The target is a DUF1036 domain-containing protein from an unclassified Chamaesiphon.

Target sequence: MKRLLTILGIISTVGTIGWASEVRAELTLCNRFDRPVYLAFSHKKADRPQLGAIVKGWWYAKPGQCQTVYSNSLNNRENYSYYAISDDGKQKWQAENTSSEVCISDRGFDLTNAEVSGKQAQCTAPSYPVRFQSIDTKDRQNVTFDLKN

Starting binder sequence: QRVTFDEVERLVEEDPERALRLLAEFARQNRDEVRSGYSAEGTAYFVMVQGQRLAERLGDEERVARALREALA

Predicted structure:
Amino acid sequence: MKRLLTILGIISTVGTIGWASEVRAELTLCNRFDRPVYLAFSHKKADRPQLGAIVKGWWYAKPGQCQTVYSNSLNNRENYSYYAISDDGKQKWQAENTSSEVCISDRGFDLTNAEVSGKQAQCTAPSYPVRFQSIDTKDRQNVTFDLKN
Amino acid sequence: QRVTFDEVERLVEEDPERALRLLAEFARQNRDEVRSGYSAEGTAYFVMVQGQRLAERLGDEERVARALREALA
């Protein structure tokens, strides 16, 4: 028995300019923890190295809620990372090593040159360094990453 | 009268009792932003961080949580 139901798929891509739901590259973080979380996201653009690490915060996600933190083309030669903290401050998602530090702030932020390297952490006040966890996109166009514990 | 980020931060050190009232009012004034997803970034986290500091300074986590819960209801 054939499973033929690709006729609709053909329509969605070919000859449907403006309709074609071209899959936009997206990076989505989903809260699978049992408390609300706050999220920060960092990336480097390969074609804009002068910007260094770019970091944004804060997204808010209730249990079960997802947030799309990046909606531009994913590139496996670029670095993507995140930091998350539960609303009571007791659960954190972050790397264990200090070479992963990125500058954040208690207020909303959108910073460039935010990466801290080695043991010489330099964040411009009121920003301060926090360890971020790298994200492996595995060369995929859409990546969903689940925060658990 | 809009409460500012700076007013809240300053009073947390200087006058925690007053700072709690100000933080609750700040949360109330920005309720939509605190509960929003992307567009609420910063405000919600700020309220959480200052609430934790106030709970420590006042020695009363439940009091702070109740005030914020009420403001965001």
């Amino acid at each position: 028995m054939k499973r033929l139901l690709t006729i609709l798929g053909i329509i969605s891509t070919v000859g449907t300019i403006g309709w074609a739901s071209e899959v936009r590259a997206e990076l989505t973080l989903c809260n699978r923890f049992d408390r609300p979380v706050y999220l920060a996201f960092s990336h480097k653009k390969a074609d804009r190295p002068q910007l260094g690490a770019i970091v944004k915060g804060w997204w808010y996600a209730k249990p079960g809620q997802c947030q799309t933190v990046y909606s531009n083309s994913l590139n496996n030669r670029e670095n993507y990372s995140y930091y998350a903290i539960s609303d009571d401050g007791k659960q954190k998602w972050q790397a264990e090593n200090t070479s992963s530090e990125v500058c954040i702030s208690d207020r909303g932020f959108d910073l460039t040159n935010a990466e801290v390297s080695g043991k010489q952490a330099q964040c411009t006040a009121p920003s301060y360094p926090v360890r971020f966890q790298s994200i492996d996109t595995k060369d995929r166009q859409n990546v969903t990453f689940d925060l658990k514990n | 009268q809009r409460v500012t980020f700076d007013e809240v931060e300053r009073l947390v050190e200087e006058d925690p009792e007053r700072a709690l009232r100000l933080l609750a009012e700040f949360a109330r004034q920005n309720r939509d932003e605190v509960r929003s997803g992307y567009s609420a970034e910063g405000t919600a986290y700020f309220v959480m961080v200052q609430g934790q500091r106030l709970a420590e300074r006042l020695g009363d986590e439940e009091r702070v949580a109740r005030a914020l819960r009420e403001a965001l209801a």

All structures and binding effects described here are computed predictions, and none has been measured.

## Round 1: Phe5, Ser36 and Glu41

The binder takes three swaps: phenylalanine 5 to leucine, serine 36 to glutamine and glutamate 41 to serine. Phe5, in the first helix, rests against the target's Arg107, while Ser36 in the second helix and Glu41 in a loop only graze the target's Tyr60 and Gly108, respectively.

The variant ranks worse than the starting design and is dropped. It has no reliable modelled pose, and the loss cannot be assigned to one swap.

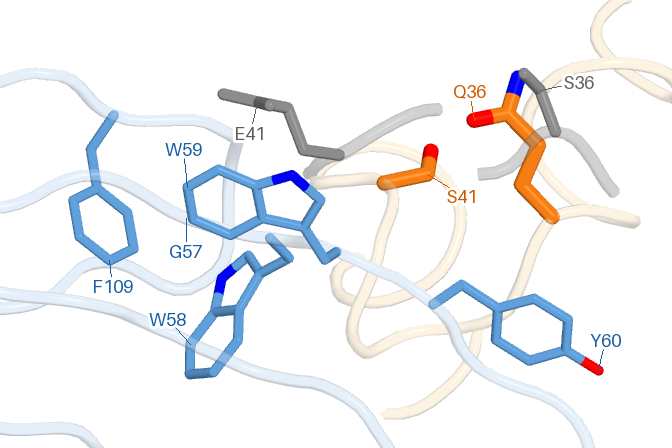
Binder swaps glutamate 41 to serine and serine 36 to glutamine, overlaid on the earlier pose near target Trp58, Trp59 and Tyr60, with old side chains gray, new ones orange and target residues blue. In every panel, a dashed line is a polar contact in that particular model; only those that persist from model to model count as bonds in the text.

## Round 2: Gln52

In the binder's third helix, glutamine 52 to arginine replaces a residue that hydrogen-bonds to the backbone of the target's Asp88.

The ranking is about level, so Gln52 stays. Arg52 lies against the target's Asp88 and Gly89 without forming a salt bridge, which may amount to trading one modest contact for another.

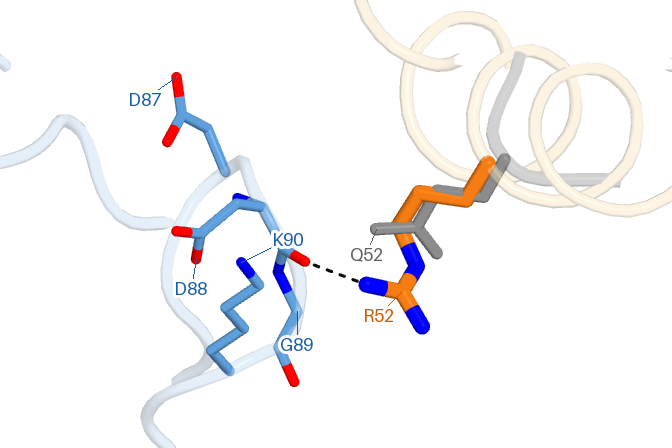
Glutamine 52 to arginine, beside target Asp87, Asp88 and Gly89.

## Round 3: Arg35, Tyr45 and Gln50

This round combines arginine 35 to phenylalanine, tyrosine 45 to lysine and glutamine 50 to methionine. Tyr45, in the third helix, packs against the target's Tyr38, Trp58, Ile85 and Asp106. Arg35 merely brushes the target's Tyr60, and Gln50 its Asp106.

Together the swaps are predicted to weaken binding, and no dependable pose emerges. A charge on a largely hydrophobic patch makes Lys45 a plausible cause, though the other swaps may contribute.

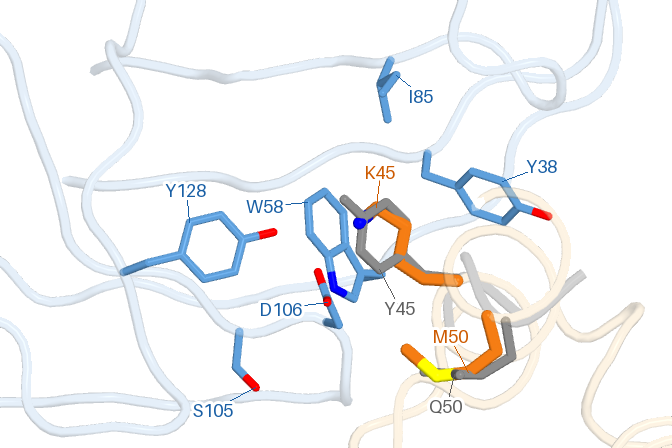
Tyrosine 45 to lysine and glutamine 50 to methionine, with target Tyr38, Trp58, Ile85 and Asp106.

## Round 4: Phe5

Phenylalanine 5 to tryptophan enlarges the binder ring that sits against the target's Arg107.

Predicted binding is essentially unchanged, and the swap is not kept. Either ring could in principle lie against an arginine, but this variant's pose is too uncertain to show whether Trp5 does.

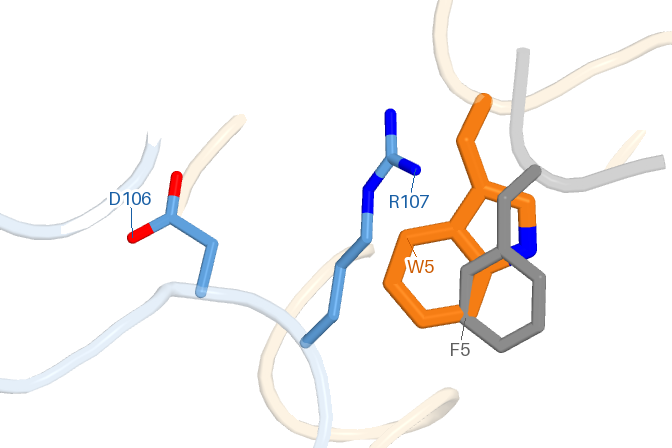
Phenylalanine 5 to tryptophan, near target Asp106 and Arg107.

## Round 5: Phe46

The swap is phenylalanine 46 to lysine, in the third helix, where the binder's backbone hydrogen-bonds to the backbone of the target's Asp106.

This design ranks worse and cannot be placed on the target with confidence. Lysine could make the same backbone bond, so the side chain probably matters. The ring may steady the binder's helices, or the new positive charge may sit badly near the target's Arg107.

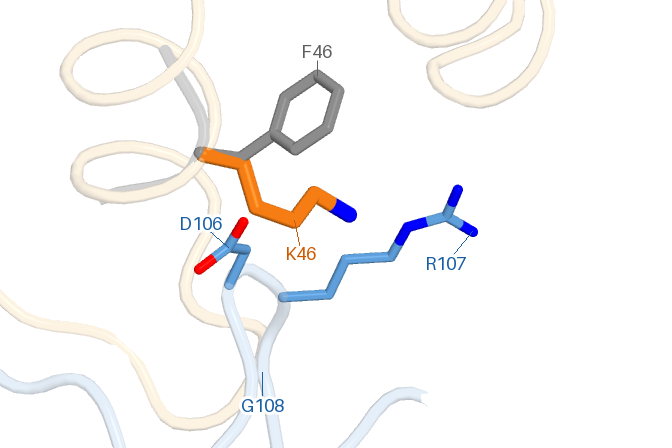
Phenylalanine 46 to lysine, overlaid on the earlier pose by target Asp106, Arg107 and Gly108.

## Round 6: Phe5, Glu41 and Ala44

Phenylalanine 5 to glutamate and glutamate 41 to serine come with alanine 44 to leucine. Phe5 contacts the target's Arg107, and Glu41 skims its Gly108. Ala44, in the third helix, nestles against the target's Tyr38 and hydrogen-bonds to it through the binder's backbone.

The combination is predicted to weaken binding, and its pose is unresolved. Leucine may crowd a spot where alanine fits closely, but that swap is not tested alone.

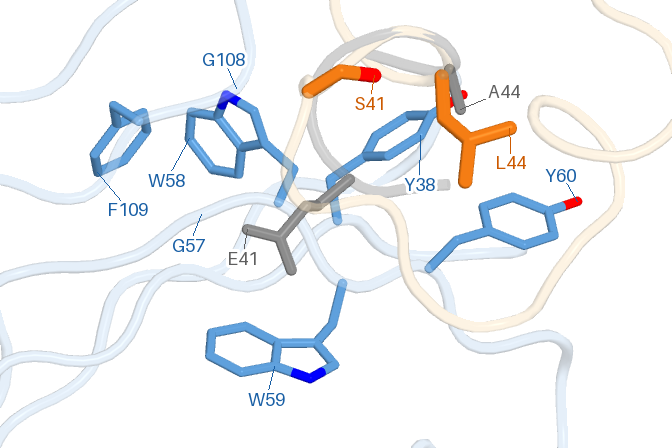
Glutamate 41 to serine and alanine 44 to leucine, overlaid on the earlier pose near target Tyr38, Trp58 and Gly108.

## Round 7: Glu41

Glutamate 41 to leucine puts a hydrophobic side chain at the binder loop position that lightly touches the target's Gly108.

The result ranks worse, with no trustworthy pose. So faint a contact does not explain the loss, although the loop may prefer a polar residue here.

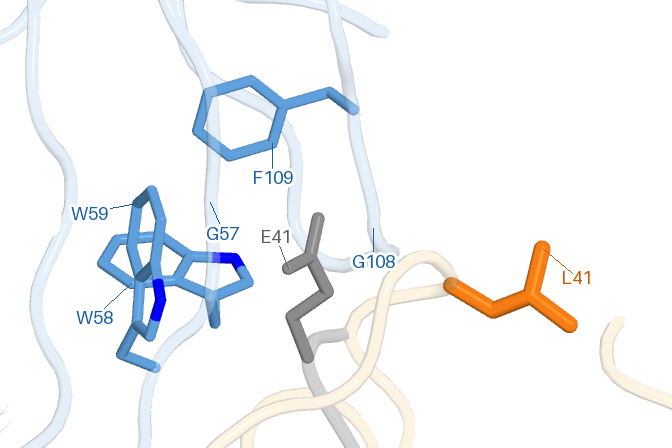
Glutamate 41 to leucine, overlaid on the earlier pose near target Trp58, Gly108 and Phe109.

## Round 8: Glu41 and Val49

Glutamate 41 to aspartate is paired with valine 49 to glutamate. Glu41 is just within reach of the target's Gly108, as Val49 in the third helix is of its Asp106.

The pair is predicted to weaken binding and leaves the pose in doubt. Glu49 would bring a negative charge toward Asp106, so repulsion is a reasonable guess, but shortening residue 41 could also matter.

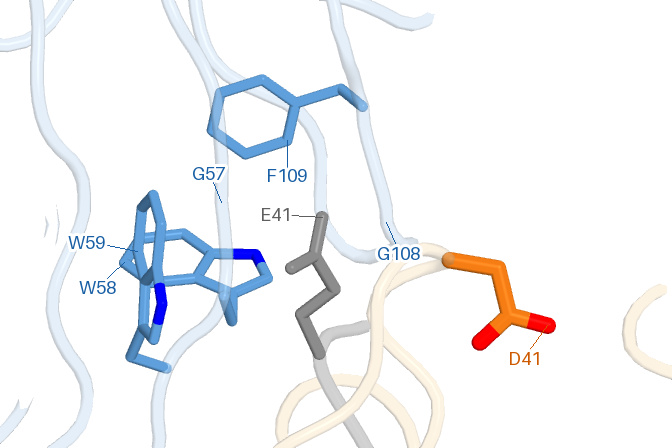
Glutamate 41 to aspartate, overlaid on the earlier pose near target Trp58, Gly108 and Phe109.

## Round 9: Glu41

Glutamate 41 to glutamine removes the charge but keeps the length of the binder residue bordering the target's Gly108.

The ranking hardly moves, and the starting design remains the best design so far. Gln41 makes a backbone-to-backbone hydrogen bond with Gly108. Set beside the serine, leucine and aspartate variants, this suggests that a long polar side chain suits the position and its charge is dispensable.

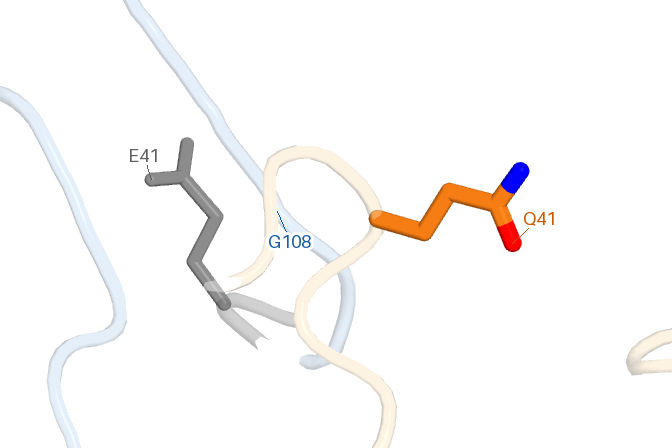
Glutamate 41 to glutamine beside target Gly108, with the old binder overlaid on the new pose.

## Round 10: Tyr45

Tyrosine 45 to glutamine removes the binder ring that lies against the target's Tyr38, Trp58, Ile85 and Asp106.

On its own, this swap is predicted to weaken binding. No convincing pose is found, and the likely reason is that a polar amide covers the hydrophobic patch poorly.

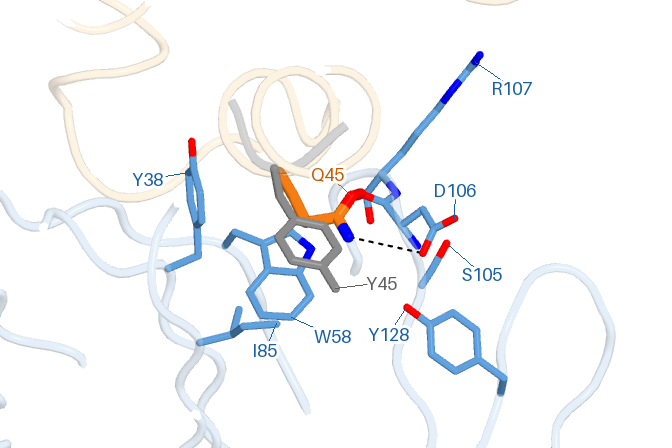
Tyrosine 45 to glutamine, among target Tyr38, Trp58, Ile85 and Asp106.

## Round 11: Glu9 and Tyr45

The swaps are glutamate 9 to aspartate and tyrosine 45 to aspartate. In the first helix, Glu9 forms a salt bridge with the target's Arg107 while sitting close to the like-charged Asp106. Tyr45 covers the patch around the target's Trp58.

The variant ranks worse and lacks a reliable pose. Asp45 would put a charge against nonpolar surface and near Asp106, which probably costs something, though the shorter reach of Asp9 cannot be ruled out.

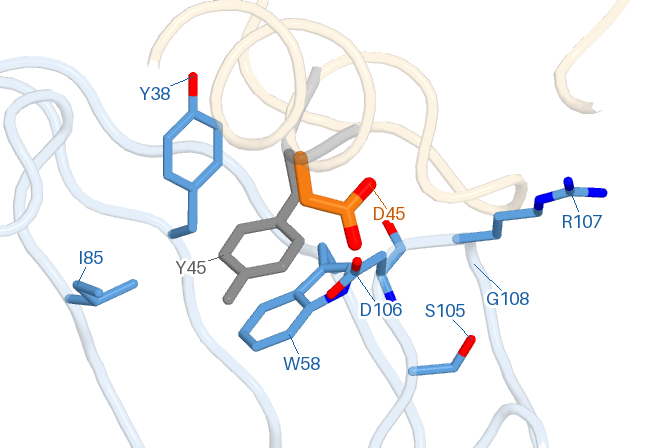
Tyrosine 45 to aspartate, overlaid on the earlier pose among target Tyr38, Trp58, Ile85 and Asp106.

## Round 12: Phe5, Ala40 and Ala44

Here the binder takes phenylalanine 5 to leucine, alanine 40 to leucine and alanine 44 to glutamate. Phe5 leans on the target's Arg107 and Ala44 on its Tyr38, while Ala40, in the loop, has no lasting target contact.

These swaps are predicted to weaken binding, and the pose is uncertain. As in round 6, the ring at 5 is lost and residue 44 grows, so the two effects cannot be separated.

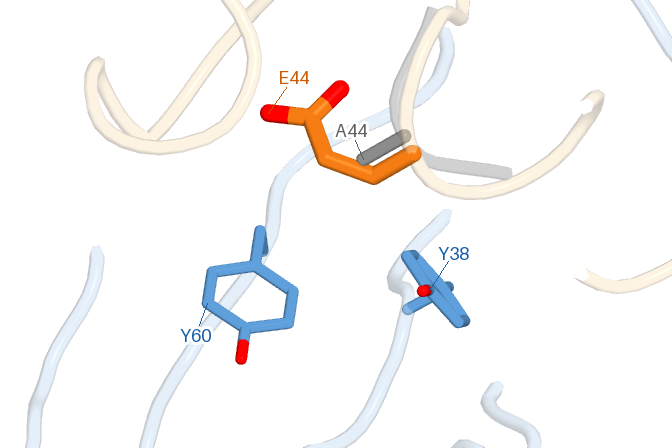
Alanine 44 to glutamate, near target Tyr38 and Tyr60.

## Round 13: Val49

Valine 49 to histidine changes a third-helix residue that only just reaches the target's Asp106.

The swap is predicted to strengthen binding, and this becomes the best design so far. His49 packs against the target's Asp106 and Tyr128 and hydrogen-bonds to both, probably because its polar ring offers reach and bonding groups that valine lacks.

Nearby binder residues adjust too. Phe46 now packs on Asp106, Gln50 hydrogen-bonds to it, and Gln52 bonds to the backbone of the target's Gly89. Among the contacts lost are Ala44's hydrogen bond to the target's Tyr38 and Met48's packing on its Asp87.

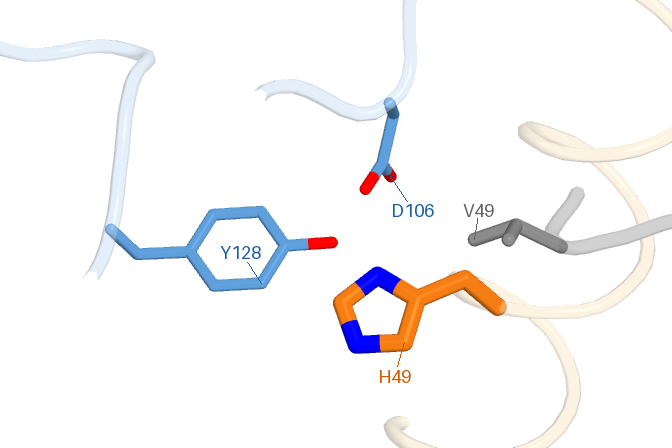
Valine 49 to histidine, with target Asp106 and Tyr128.

## Round 14: Glu9 and Ala40

On the His49 design, glutamate 9 to arginine is combined with alanine 40 to aspartate. Glu9 pairs with the target's Arg107 but lies near its Asp106, and Ala40 now grazes its Gly108.

The variant ranks far better, and both swaps are carried forward. Arg9 forms a salt bridge with Asp106 and packs against the target's Pro126, while Asp40 still only grazes Gly108. The binder's Glu41 gains a salt bridge to Arg107 as Asp6 loses one, and His49 gives up a hydrogen bond to Asp106. Turning repulsion into attraction at position 9 may help, but neither swap is isolated, and Asp40 could act through the shape or charge of the loop.

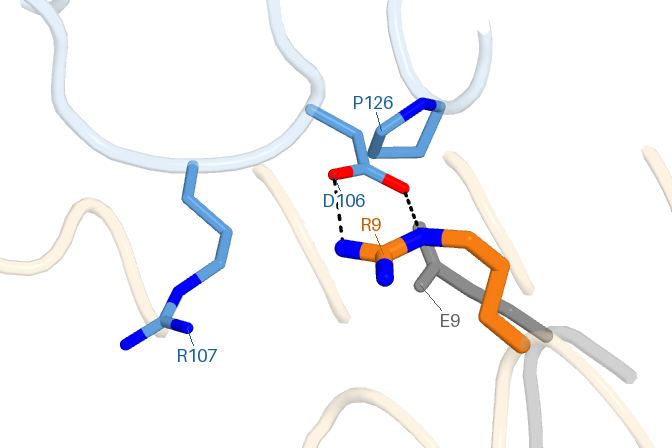
Glutamate 9 to arginine, with target Asp106, Arg107 and Pro126.

## Round 15: Tyr45, Phe46 and Met48

The third helix receives tyrosine 45 to methionine, phenylalanine 46 to lysine and methionine 48 to histidine. At this stage Tyr45 packs against the target's Tyr38, Trp58 and Asp106 and hydrogen-bonds to its Tyr128. Phe46 rests on the target's Asp106, and Met48 on its Tyr38 and Ile85.

This set ranks far worse than the best design so far, with no credible pose. Lys46 was already unfavorable alone, and changing two more packing residues may compound the loss.

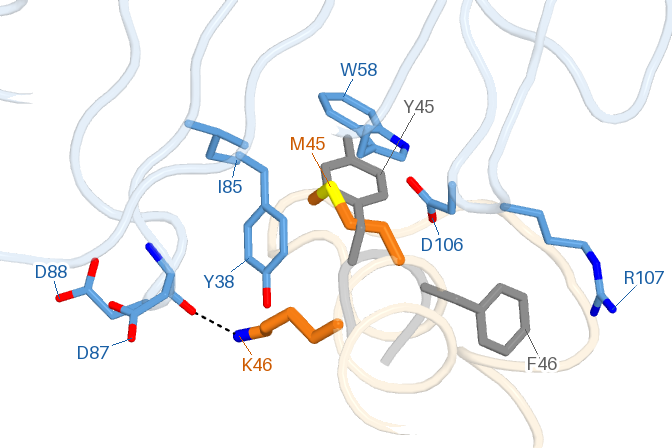
Tyrosine 45 to methionine and phenylalanine 46 to lysine, near target Tyr38, Trp58, Asp106 and Arg107.

## Round 16: Arg9, Leu11 and Tyr45

Arginine 9 to glutamate restores the original residue, alongside leucine 11 to methionine and tyrosine 45 to isoleucine. Arg9 contacts the target's Asp106 and Pro126, and Leu11 in the first helix has no steady contact. Tyr45 touches the target's Tyr38, Trp58, Asp106 and Tyr128.

The three together are predicted to strengthen binding, and all are kept. Ile45 packs against Tyr38 and Trp58, and Met11 stays off the interface. The binder's Glu9 and Asp6 pair with the target's Arg107 again, Phe46 packs against it, and Glu41 loses its salt bridge. The backbone of the binder's Gly37 gains a hydrogen bond to the target's Tyr38, while Ala44 and Met48 stop packing on that ring.

A compact hydrophobic residue at 45 may let the helix settle differently, though no single swap can be credited. Arg9 is evidently not essential to the improved ranking.

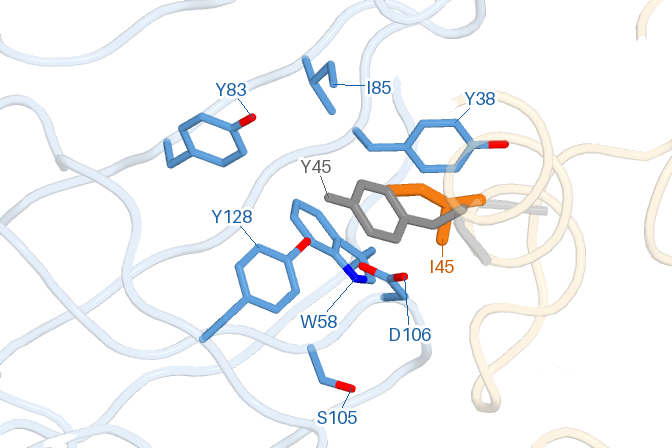
Tyrosine 45 to isoleucine, among target Tyr38, Trp58, Ile85 and Tyr128.

## Round 17: Ala19, Ile45 and His49

The swaps are alanine 19 to glycine, isoleucine 45 to proline and histidine 49 to arginine. Ala19, in the second helix, makes no regular target contact, and Ile45 sits on the target's Tyr38 and Trp58. His49 packs against the target's Trp58 and Asp106, hydrogen-bonding to both the side chain and backbone of Asp106.

The variant ranks far worse, has no dependable pose and is discarded. Glycine and proline both tend to destabilize helices, and arginine may not reproduce histidine's fit, so any of the three could be responsible.

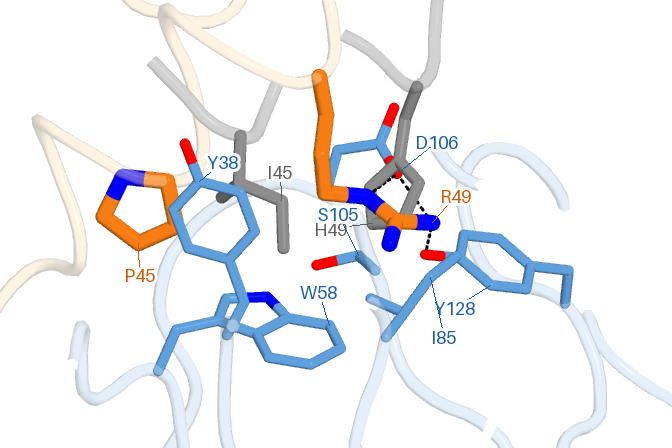
Histidine 49 to arginine and isoleucine 45 to proline, with target Tyr38, Trp58, Asp106 and Tyr128.

## The final design and what the target favors

The best design overall comes from round 16. It differs from the start at Met11, Asp40, Ile45 and His49, ranks far better, and has a confidently predicted interface.

Final binder sequence: QRVTFDEVERMVEEDPERALRLLAEFARQNRDEVRSGYSDEGTAIFVMHQGQRLAERLGDEERVARALREALA

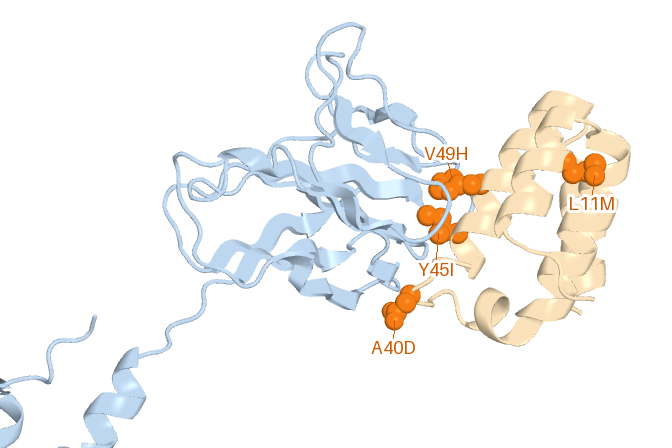
The whole final complex, with the target pale blue, the binder pale orange and the side chains that differ from the start as orange spheres.

The predictions favor a binder that surrounds the target's Asp106 and Arg107. Around Asp106 they favor hydrogen-bond donors and positive charge, supplied by the binder's His49, Gln50 and Arg53, and His49 is the only gain traced to a single swap. Arg107 is met by the acidic Asp6 and Glu9 and the rings of Phe5 and Phe46. Position 9 also accommodates arginine, which pairs with Asp106 instead.

Against the target's Tyr38 and Trp58, the predictions favor a hydrophobic residue at binder position 45, with isoleucine or tyrosine in the better designs. Met48 adds packing on the target's Ile85, and Gln52 bonds to the backbone of its Gly89. The binder's loop does best with a long polar residue at 41, and Asp40 is present in both top designs, although its role is unexplained.

The clearest things to avoid, each unfavorable alone, are glutamine at 45, lysine at 46 and leucine at 41. Charged residues or proline at 45, larger residues at 44, nonaromatic residues at 5, and glutamate or arginine at 49 also accompany worse rankings, but only in combination with other swaps.